# An antibody Fv against a peptidoglycan-binding domain

The surface this antibody covers is a patch of helices and proline-rich loop on a peptidoglycan-binding domain-containing protein from Streptomycetaceae. Structures and binding effects here are model predictions, and experiments might show otherwise.

Target: MRTLFTGITRKAGIAVAAAGIATGIMAGTATASTSAGWIGPGQTNNSHGVWCVQAAINASPVPTPILDEDGRYGSKTEAGIKAFQKYYHLTTNGKADGIVGPKTGNKVWDLDDNSTYCYTYVPTTY

Starting design: VH: EVQLVESGGGLMRPGGSLKLSCAASGFTINKHLMSWVRQTPEKRLEWVAYIEPKDGDTYYADTEKGRFTISRDNAKNTLYLQLSSLKIEDTAMYYCVRDNRRRRTMDYWGQGTSVTVSS VL: DIKMTQSPSSMYASLGERVTFTCKASQDIYDSVSWFQQRPGKSPKTLIYRADKLADGVPSRFSGSGSGQDYSLTISSLEYEDMGVYFCLQFFKLPLTFGGGTKLELK

Backbone model:
């Protein structure tokens, strides 16, 4: 099984016939950005995703107070997200909603130094 | 090792144009926020422009950005500043700078290239 | 634009003295300030970032403090190599702006 990570991999549907494998493994590997939880008011706010957002905002030219990179969604992080959205024109009907879905997440991920890590936790269209 | 090497400065008359270059090594230029900063003969430091990583959005201290244009060539790993319609007050040492927004600072400075504008 | 006012514009000090430079912003800048040293004939070098963080390789005799609009750089015990001009920078809001500098000379 170990050798399949070498890339020859998916021929013959490598007996991914095990339903749990197909669904579970794809769901597990699809913790990739397109299935990552959203961040914002009323969202799950996974602490790793929140940390990635905080780090990206702090790395951006957006004029906002420096956020604590603590993985905790609060009013300061929300204000930072809204300022980030306004700065980059990531708004809906001219309003910043404070929600990191794929549109905002694409820019967050572009700015993250830890892009491989944050890909799992920040929603994007990539 | 990070290095920034500016070139292209010189002596110019008012109204002239000049293109400054900054060859970067030790890092990939389009992954970083990059600035031009100038130092006047009175030793004041003035931020001129920067270009954002990846997407390359540009921002200028001078609201008449048509006078100055920041750009980069990612294949050559080189930053540029096009100076146009030069004025005597543009006389300065021009530094290429790699910024660090997360630290709220400028991590690396080149040695500078001198621009003198006189009649 | 955010104005950064440095004081004093120049200062004479003796080896081993404690020296303090100040920088006042025209509005809150939320610790988005850094300090640079420029030795004669050299490019600026970062000493302090985010108000009070020591940059890599900078001697521990340098320290930064302050909040809001008021920030300071301190050298606890002056050495020969510390002569030069010191600048603050606000990196909160465009345009980025520097203070006017403080020239430090040996007494």

Binder residues are marked HC (heavy chain) or LC (light chain) and numbered sequentially along each chain; unmarked residues belong to the target. Each variant is built on and compared with the incumbent, the best design so far.

## The patch from Asn58 to Tyr87

We begin with HC Arg102 to Gln. This CDR-H3 arginine rests on Asn58 and Ala59 and forms a salt bridge with Glu69. The substitution greatly reduces predicted affinity. No reliable pose emerges, plausibly because glutamine lacks both arginine's reach and its charge.

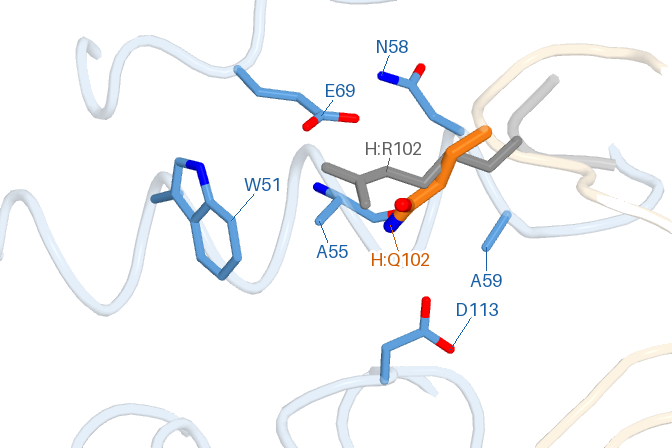
HC Arg102 to Gln near Asn58, Ala59 and Glu69, with the old side chain gray, the new one orange and target residues blue. Here and below, any dashes link polar atoms that lie close in one sampled model; the discussion ignores those that don't recur across predictions.

HC Tyr50 to Lys replaces a CDR-H2 ring that grazes Pro61 and Tyr87. Computed affinity is lower than the incumbent's. The lysine finds no steady partner and neighboring contacts rearrange, suggesting that a ring suits these uncharged residues better.

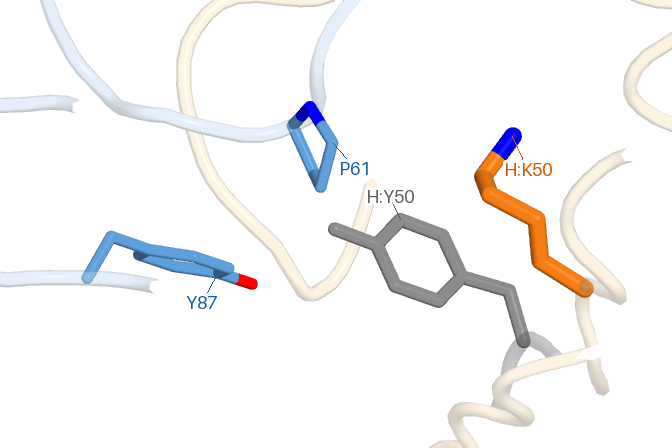
HC Tyr50 to Lys beside Pro61 and Tyr87.

LC Tyr30 to Leu changes a CDR-L1 residue lying against Pro65. Should the binder carry it, affinity is expected to fall sharply. The complex cannot be placed with confidence. Aromatic faces stack well on proline, and leucine's greasiness is apparently no substitute.

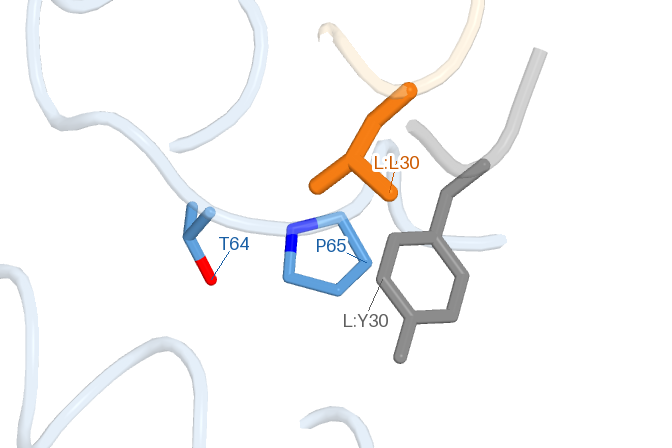
LC Tyr30 to Leu beside Thr64 and Pro65.

## The heavy-chain contacts

The next variant pairs HC Asp55 to Glu with HC Arg101 to Asn. The aspartate bridges to Lys107 while sitting near the like-charged Asp110; the arginine covers Ala59 through Pro61 and hydrogen-bonds to the Ser60 backbone. This variant is predicted to bind about as tightly as the incumbent, which stays.

In a shifted pose, HC Glu55 leans on Asp110 and HC Asn101 only brushes the target. HC Asp57 now pairs with Lys107 and LC Leu94 meets Pro61, perhaps offsetting the losses.

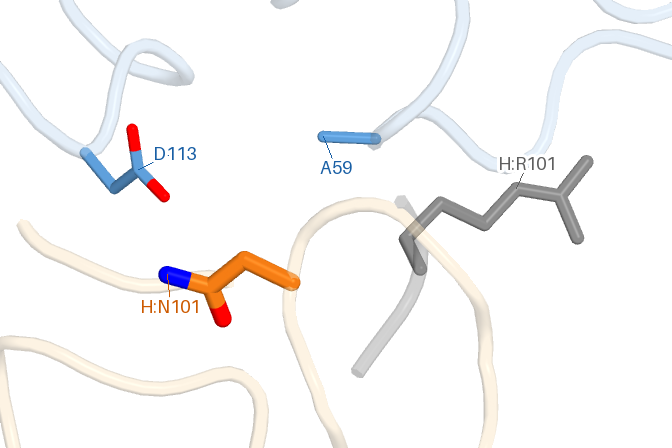
HC Arg101 to Asn near Ala59 and Asp113, with the earlier binder overlaid on the new pose.

HC Arg102 to Ser returns to the arginine spanning Asn58, Ala59 and Glu69. Here the substitution lowers modelled binding steeply. No dependable pose results; as with glutamine, polarity alone seems unable to replace a long cationic side chain.

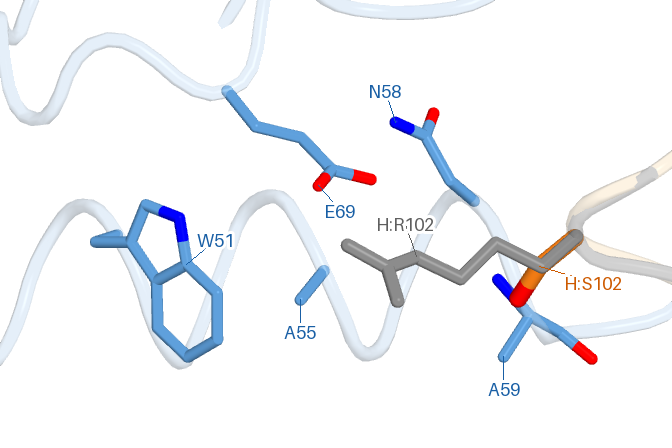
HC Arg102 to Ser near Asn58, Ala59 and Glu69, overlaid on the incumbent's pose.

HC Arg101 to Tyr with HC Arg102 to Leu replaces both arginines along the stretch from Asn58 to Pro61. The pair greatly reduces predicted affinity and leaves the pose uncertain. Losing HC Arg102 could suffice to explain this, so we cannot judge the tyrosine separately.

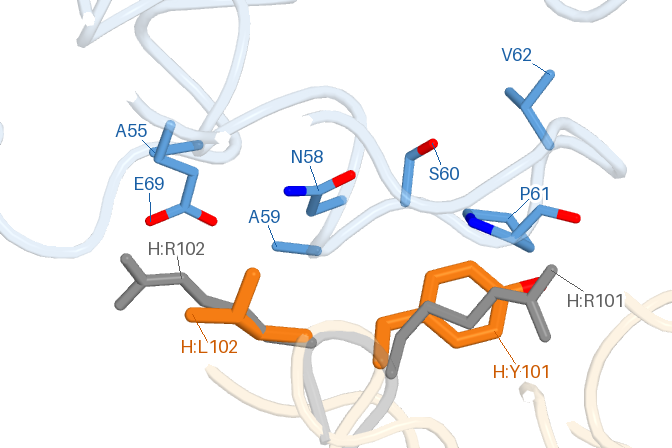
HC Arg101 to Tyr and HC Arg102 to Leu near Asn58, Ser60, Pro61 and Glu69, overlaid on the incumbent's pose.

## The proline-rich loop and the helical flank

LC Phe92 to Asn alters the CDR-L3 ring that covers Pro63 and Thr64. Against the incumbent, computed affinity is lower. No convincing pose is found, probably because a small amide offers this loop too little nonpolar surface.

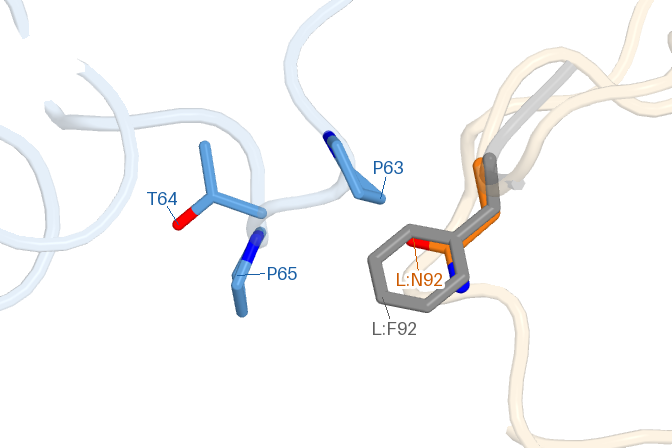
LC Phe92 to Asn beside Pro63, Thr64 and Pro65.

HC His32 to Lys and HC Asp57 to Ile change two residues with no steady target contact. With both in place, affinity is expected to rise, and this variant becomes the incumbent.

The lysine lightly touches Asp113, and the isoleucine skims Tyr88 and Lys107. The pose shifts, bringing HC Pro53 onto Leu111, HC Lys54 onto Trp109 and HC Tyr59 onto Pro61. Charge complementarity and added packing may both help, but neither substitution is tested alone.

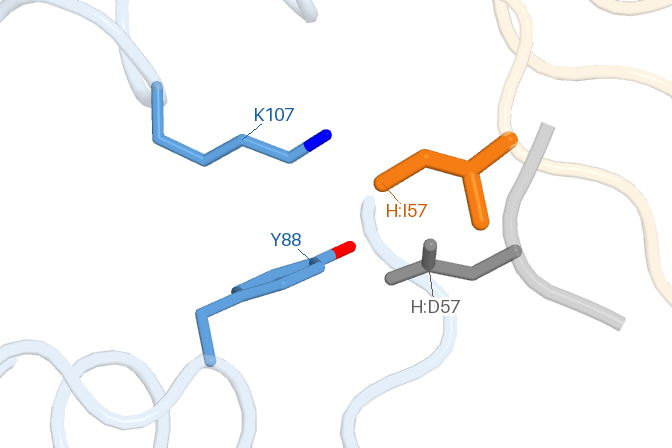
HC Asp57 to Ile beside Tyr88 and Lys107.

HC Arg104 to Met removes a side chain that hydrogen-bonds to the Asn58 backbone and lies against Asn58 and Ile66. The variant is predicted to bind far less tightly than the incumbent. Its pose is unresolved. Methionine keeps a flexible chain, so the missing charged, hydrogen-bonding tip is the likely cause.

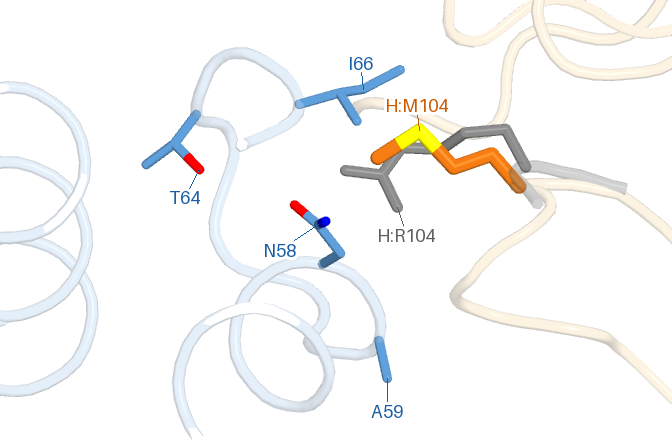
HC Arg104 to Met near Asn58 and Ile66, overlaid on the incumbent's pose.

## CDR-H2 and the surface around Lys107

HC Pro53 to Val comes with HC Asp55 to Ile. The proline sits on Leu111, while the aspartate pairs with Lys107 and abuts Asp110. Here the substitutions lower modelled binding.

The valine has no lasting contact and the isoleucine hardly reaches Lys107. As the pose moves, HC Glu52 also loses a salt bridge to Lys107, and HC Lys54 leaves Trp109. Lost charge pairing, altered loop shape or both may outweigh any relief of repulsion from Asp110.

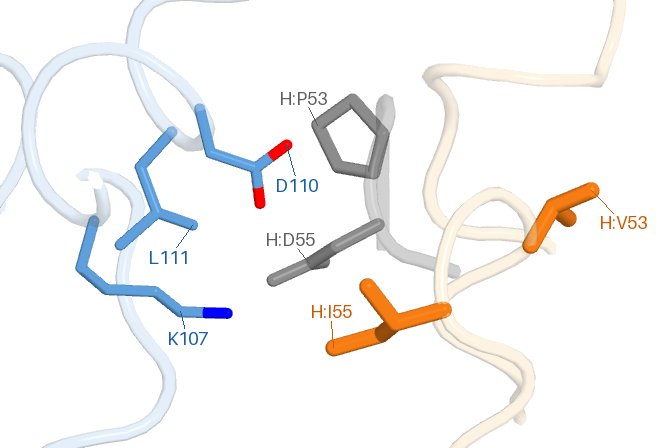
HC Pro53 to Val and HC Asp55 to Ile near Lys107, Asp110 and Leu111.

Next come HC Glu52 to Lys and HC Tyr59 to Asn. The glutamate hydrogen-bonds to Tyr88, bridges to Lys107 and touches Leu111; the tyrosine rests on Pro61. Together the substitutions greatly reduce predicted affinity. No trustworthy pose remains. Placing a positive charge opposite Lys107 is a plausible cause, though the lost ring may also matter.

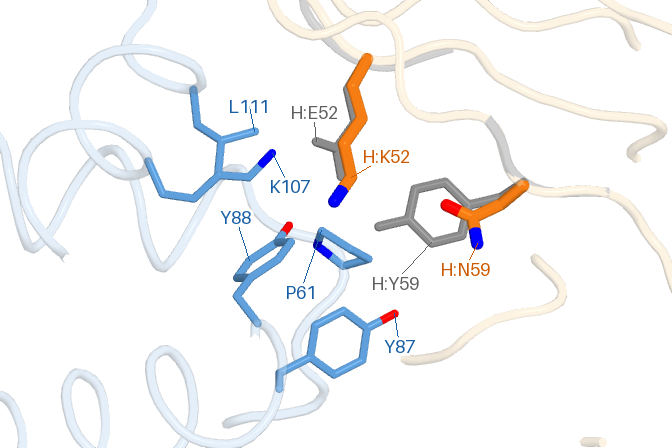
HC Glu52 to Lys and HC Tyr59 to Asn near Pro61, Tyr88 and Lys107, overlaid on the incumbent's pose.

## CDR-H3 and CDR-L3 around Pro61

HC Arg101 to Asn now appears alone, replacing an arginine that contacts Ala59 and Ser60. Computed affinity is similar to that of the incumbent, which is retained.

Asparagine keeps the Ala59 contact and the hydrogen bond to the Ser60 backbone, so charge seems dispensable here. The pose shifts: HC Tyr50 gains Pro61, while HC Arg102 loses its Glu69 bridge and HC Arg104 its Asn58 hydrogen bond. Those bonds alone therefore probably do not explain why these two arginines matter.

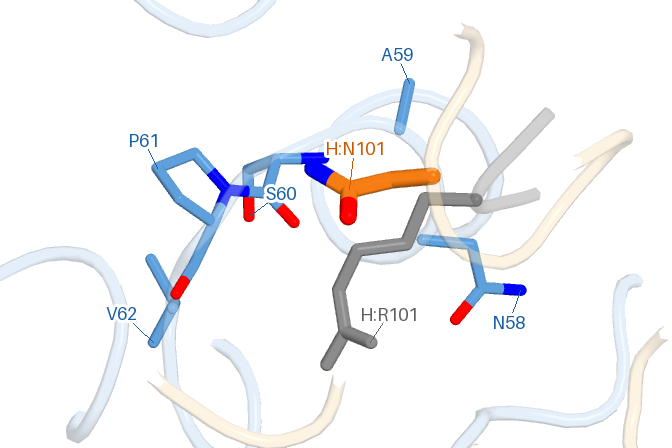
HC Arg101 to Asn beside Ala59, Ser60 and Pro61.

HC Asn100 to Tyr changes a residue without a steady target partner. Should the binder carry it, affinity is expected to rise greatly, making this variant the incumbent.

The tyrosine only grazes Asp113, too little to explain the gain. However, HC Arg102 now packs against Trp51 and Glu69, and LC Arg50 forms a salt bridge with Glu69. The ring may act indirectly, by positioning CDR-H3.

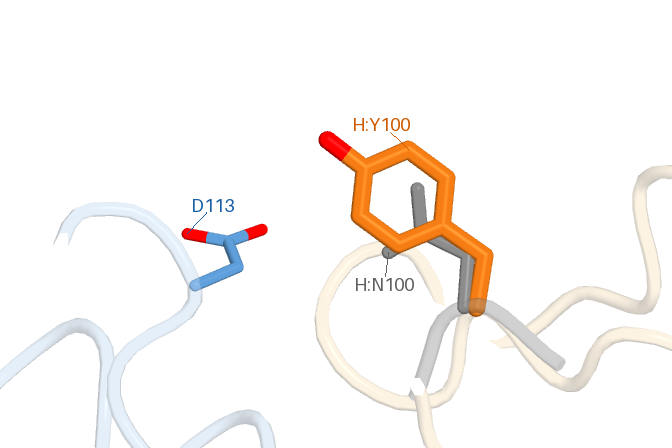
HC Asn100 to Tyr beside Asp113.

LC Leu94 to Ser shortens a side chain resting on Pro61. This variant is predicted to bind more tightly than the incumbent and replaces it.

Serine scarcely touches Pro61, but HC Tyr50 and HC Glu52 now pack there, and HC Tyr50 hydrogen-bonds to Tyr87. Although some contacts with Trp109, Leu111 and Asp112 disappear, the smaller residue may let CDR-H2 seat better.

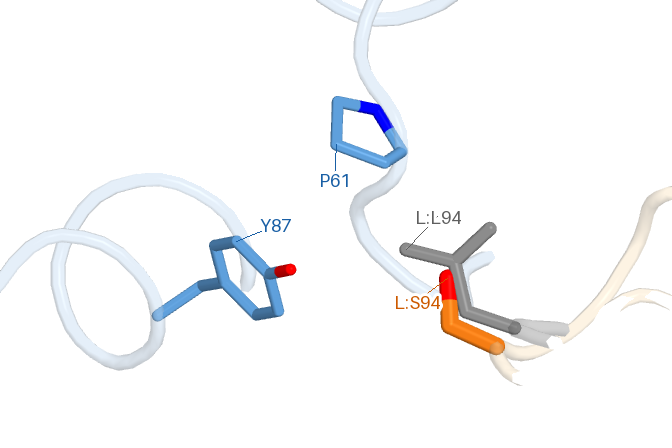
LC Leu94 to Ser beside Pro61 and Tyr87.

## The whole interface

The best design carries HC Lys32, HC Ile57, HC Tyr100 and LC Ser94. It is predicted to bind far better than the start, with a confidently modelled interface.

Final design: VH: EVQLVESGGGLMRPGGSLKLSCAASGFTINKKLMSWVRQTPEKRLEWVAYIEPKDGITYYADTEKGRFTISRDNAKNTLYLQLSSLKIEDTAMYYCVRDYRRRRTMDYWGQGTSVTVSS VL: DIKMTQSPSSMYASLGERVTFTCKASQDIYDSVSWFQQRPGKSPKTLIYRADKLADGVPSRFSGSGSGQDYSLTISSLEYEDMGVYFCLQFFKSPLTFGGGTKLELK

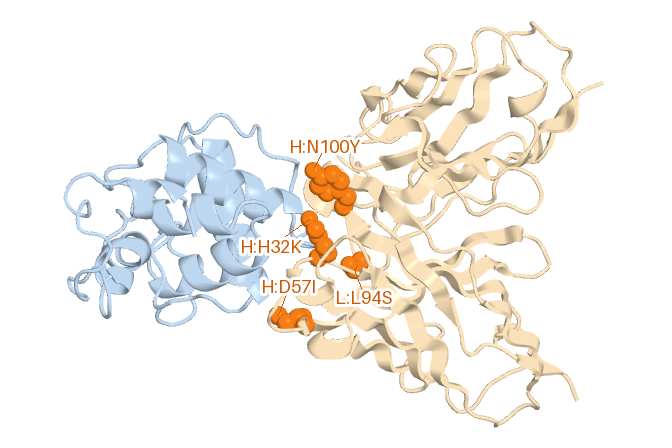
The final complex, with the target pale blue, the binder pale orange and side chains that differ from the start as orange spheres.

The predictions favor arginines at HC 102 and HC 104, flanking Asn58, with the former reaching Glu69 and Asp113. They favor aromatic rings against the prolines: HC Tyr50 on Pro61, LC Phe92 on Pro63 and LC Tyr30 on Pro65. Tyrosine is preferred at HC 100 and a small serine at LC 94, while HC 101 tolerates asparagine.

On evidence from paired substitutions only, they also favor acids at HC 52 and HC 55 facing Lys107, proline at HC 53 on Leu111, lysine at HC 32 opposite Asp113 and isoleucine at HC 57 against Tyr88. They argue against neutralizing HC Arg102 or HC Arg104, stripping rings from the proline-rich loop and, more tentatively, reversing the charge that faces Lys107.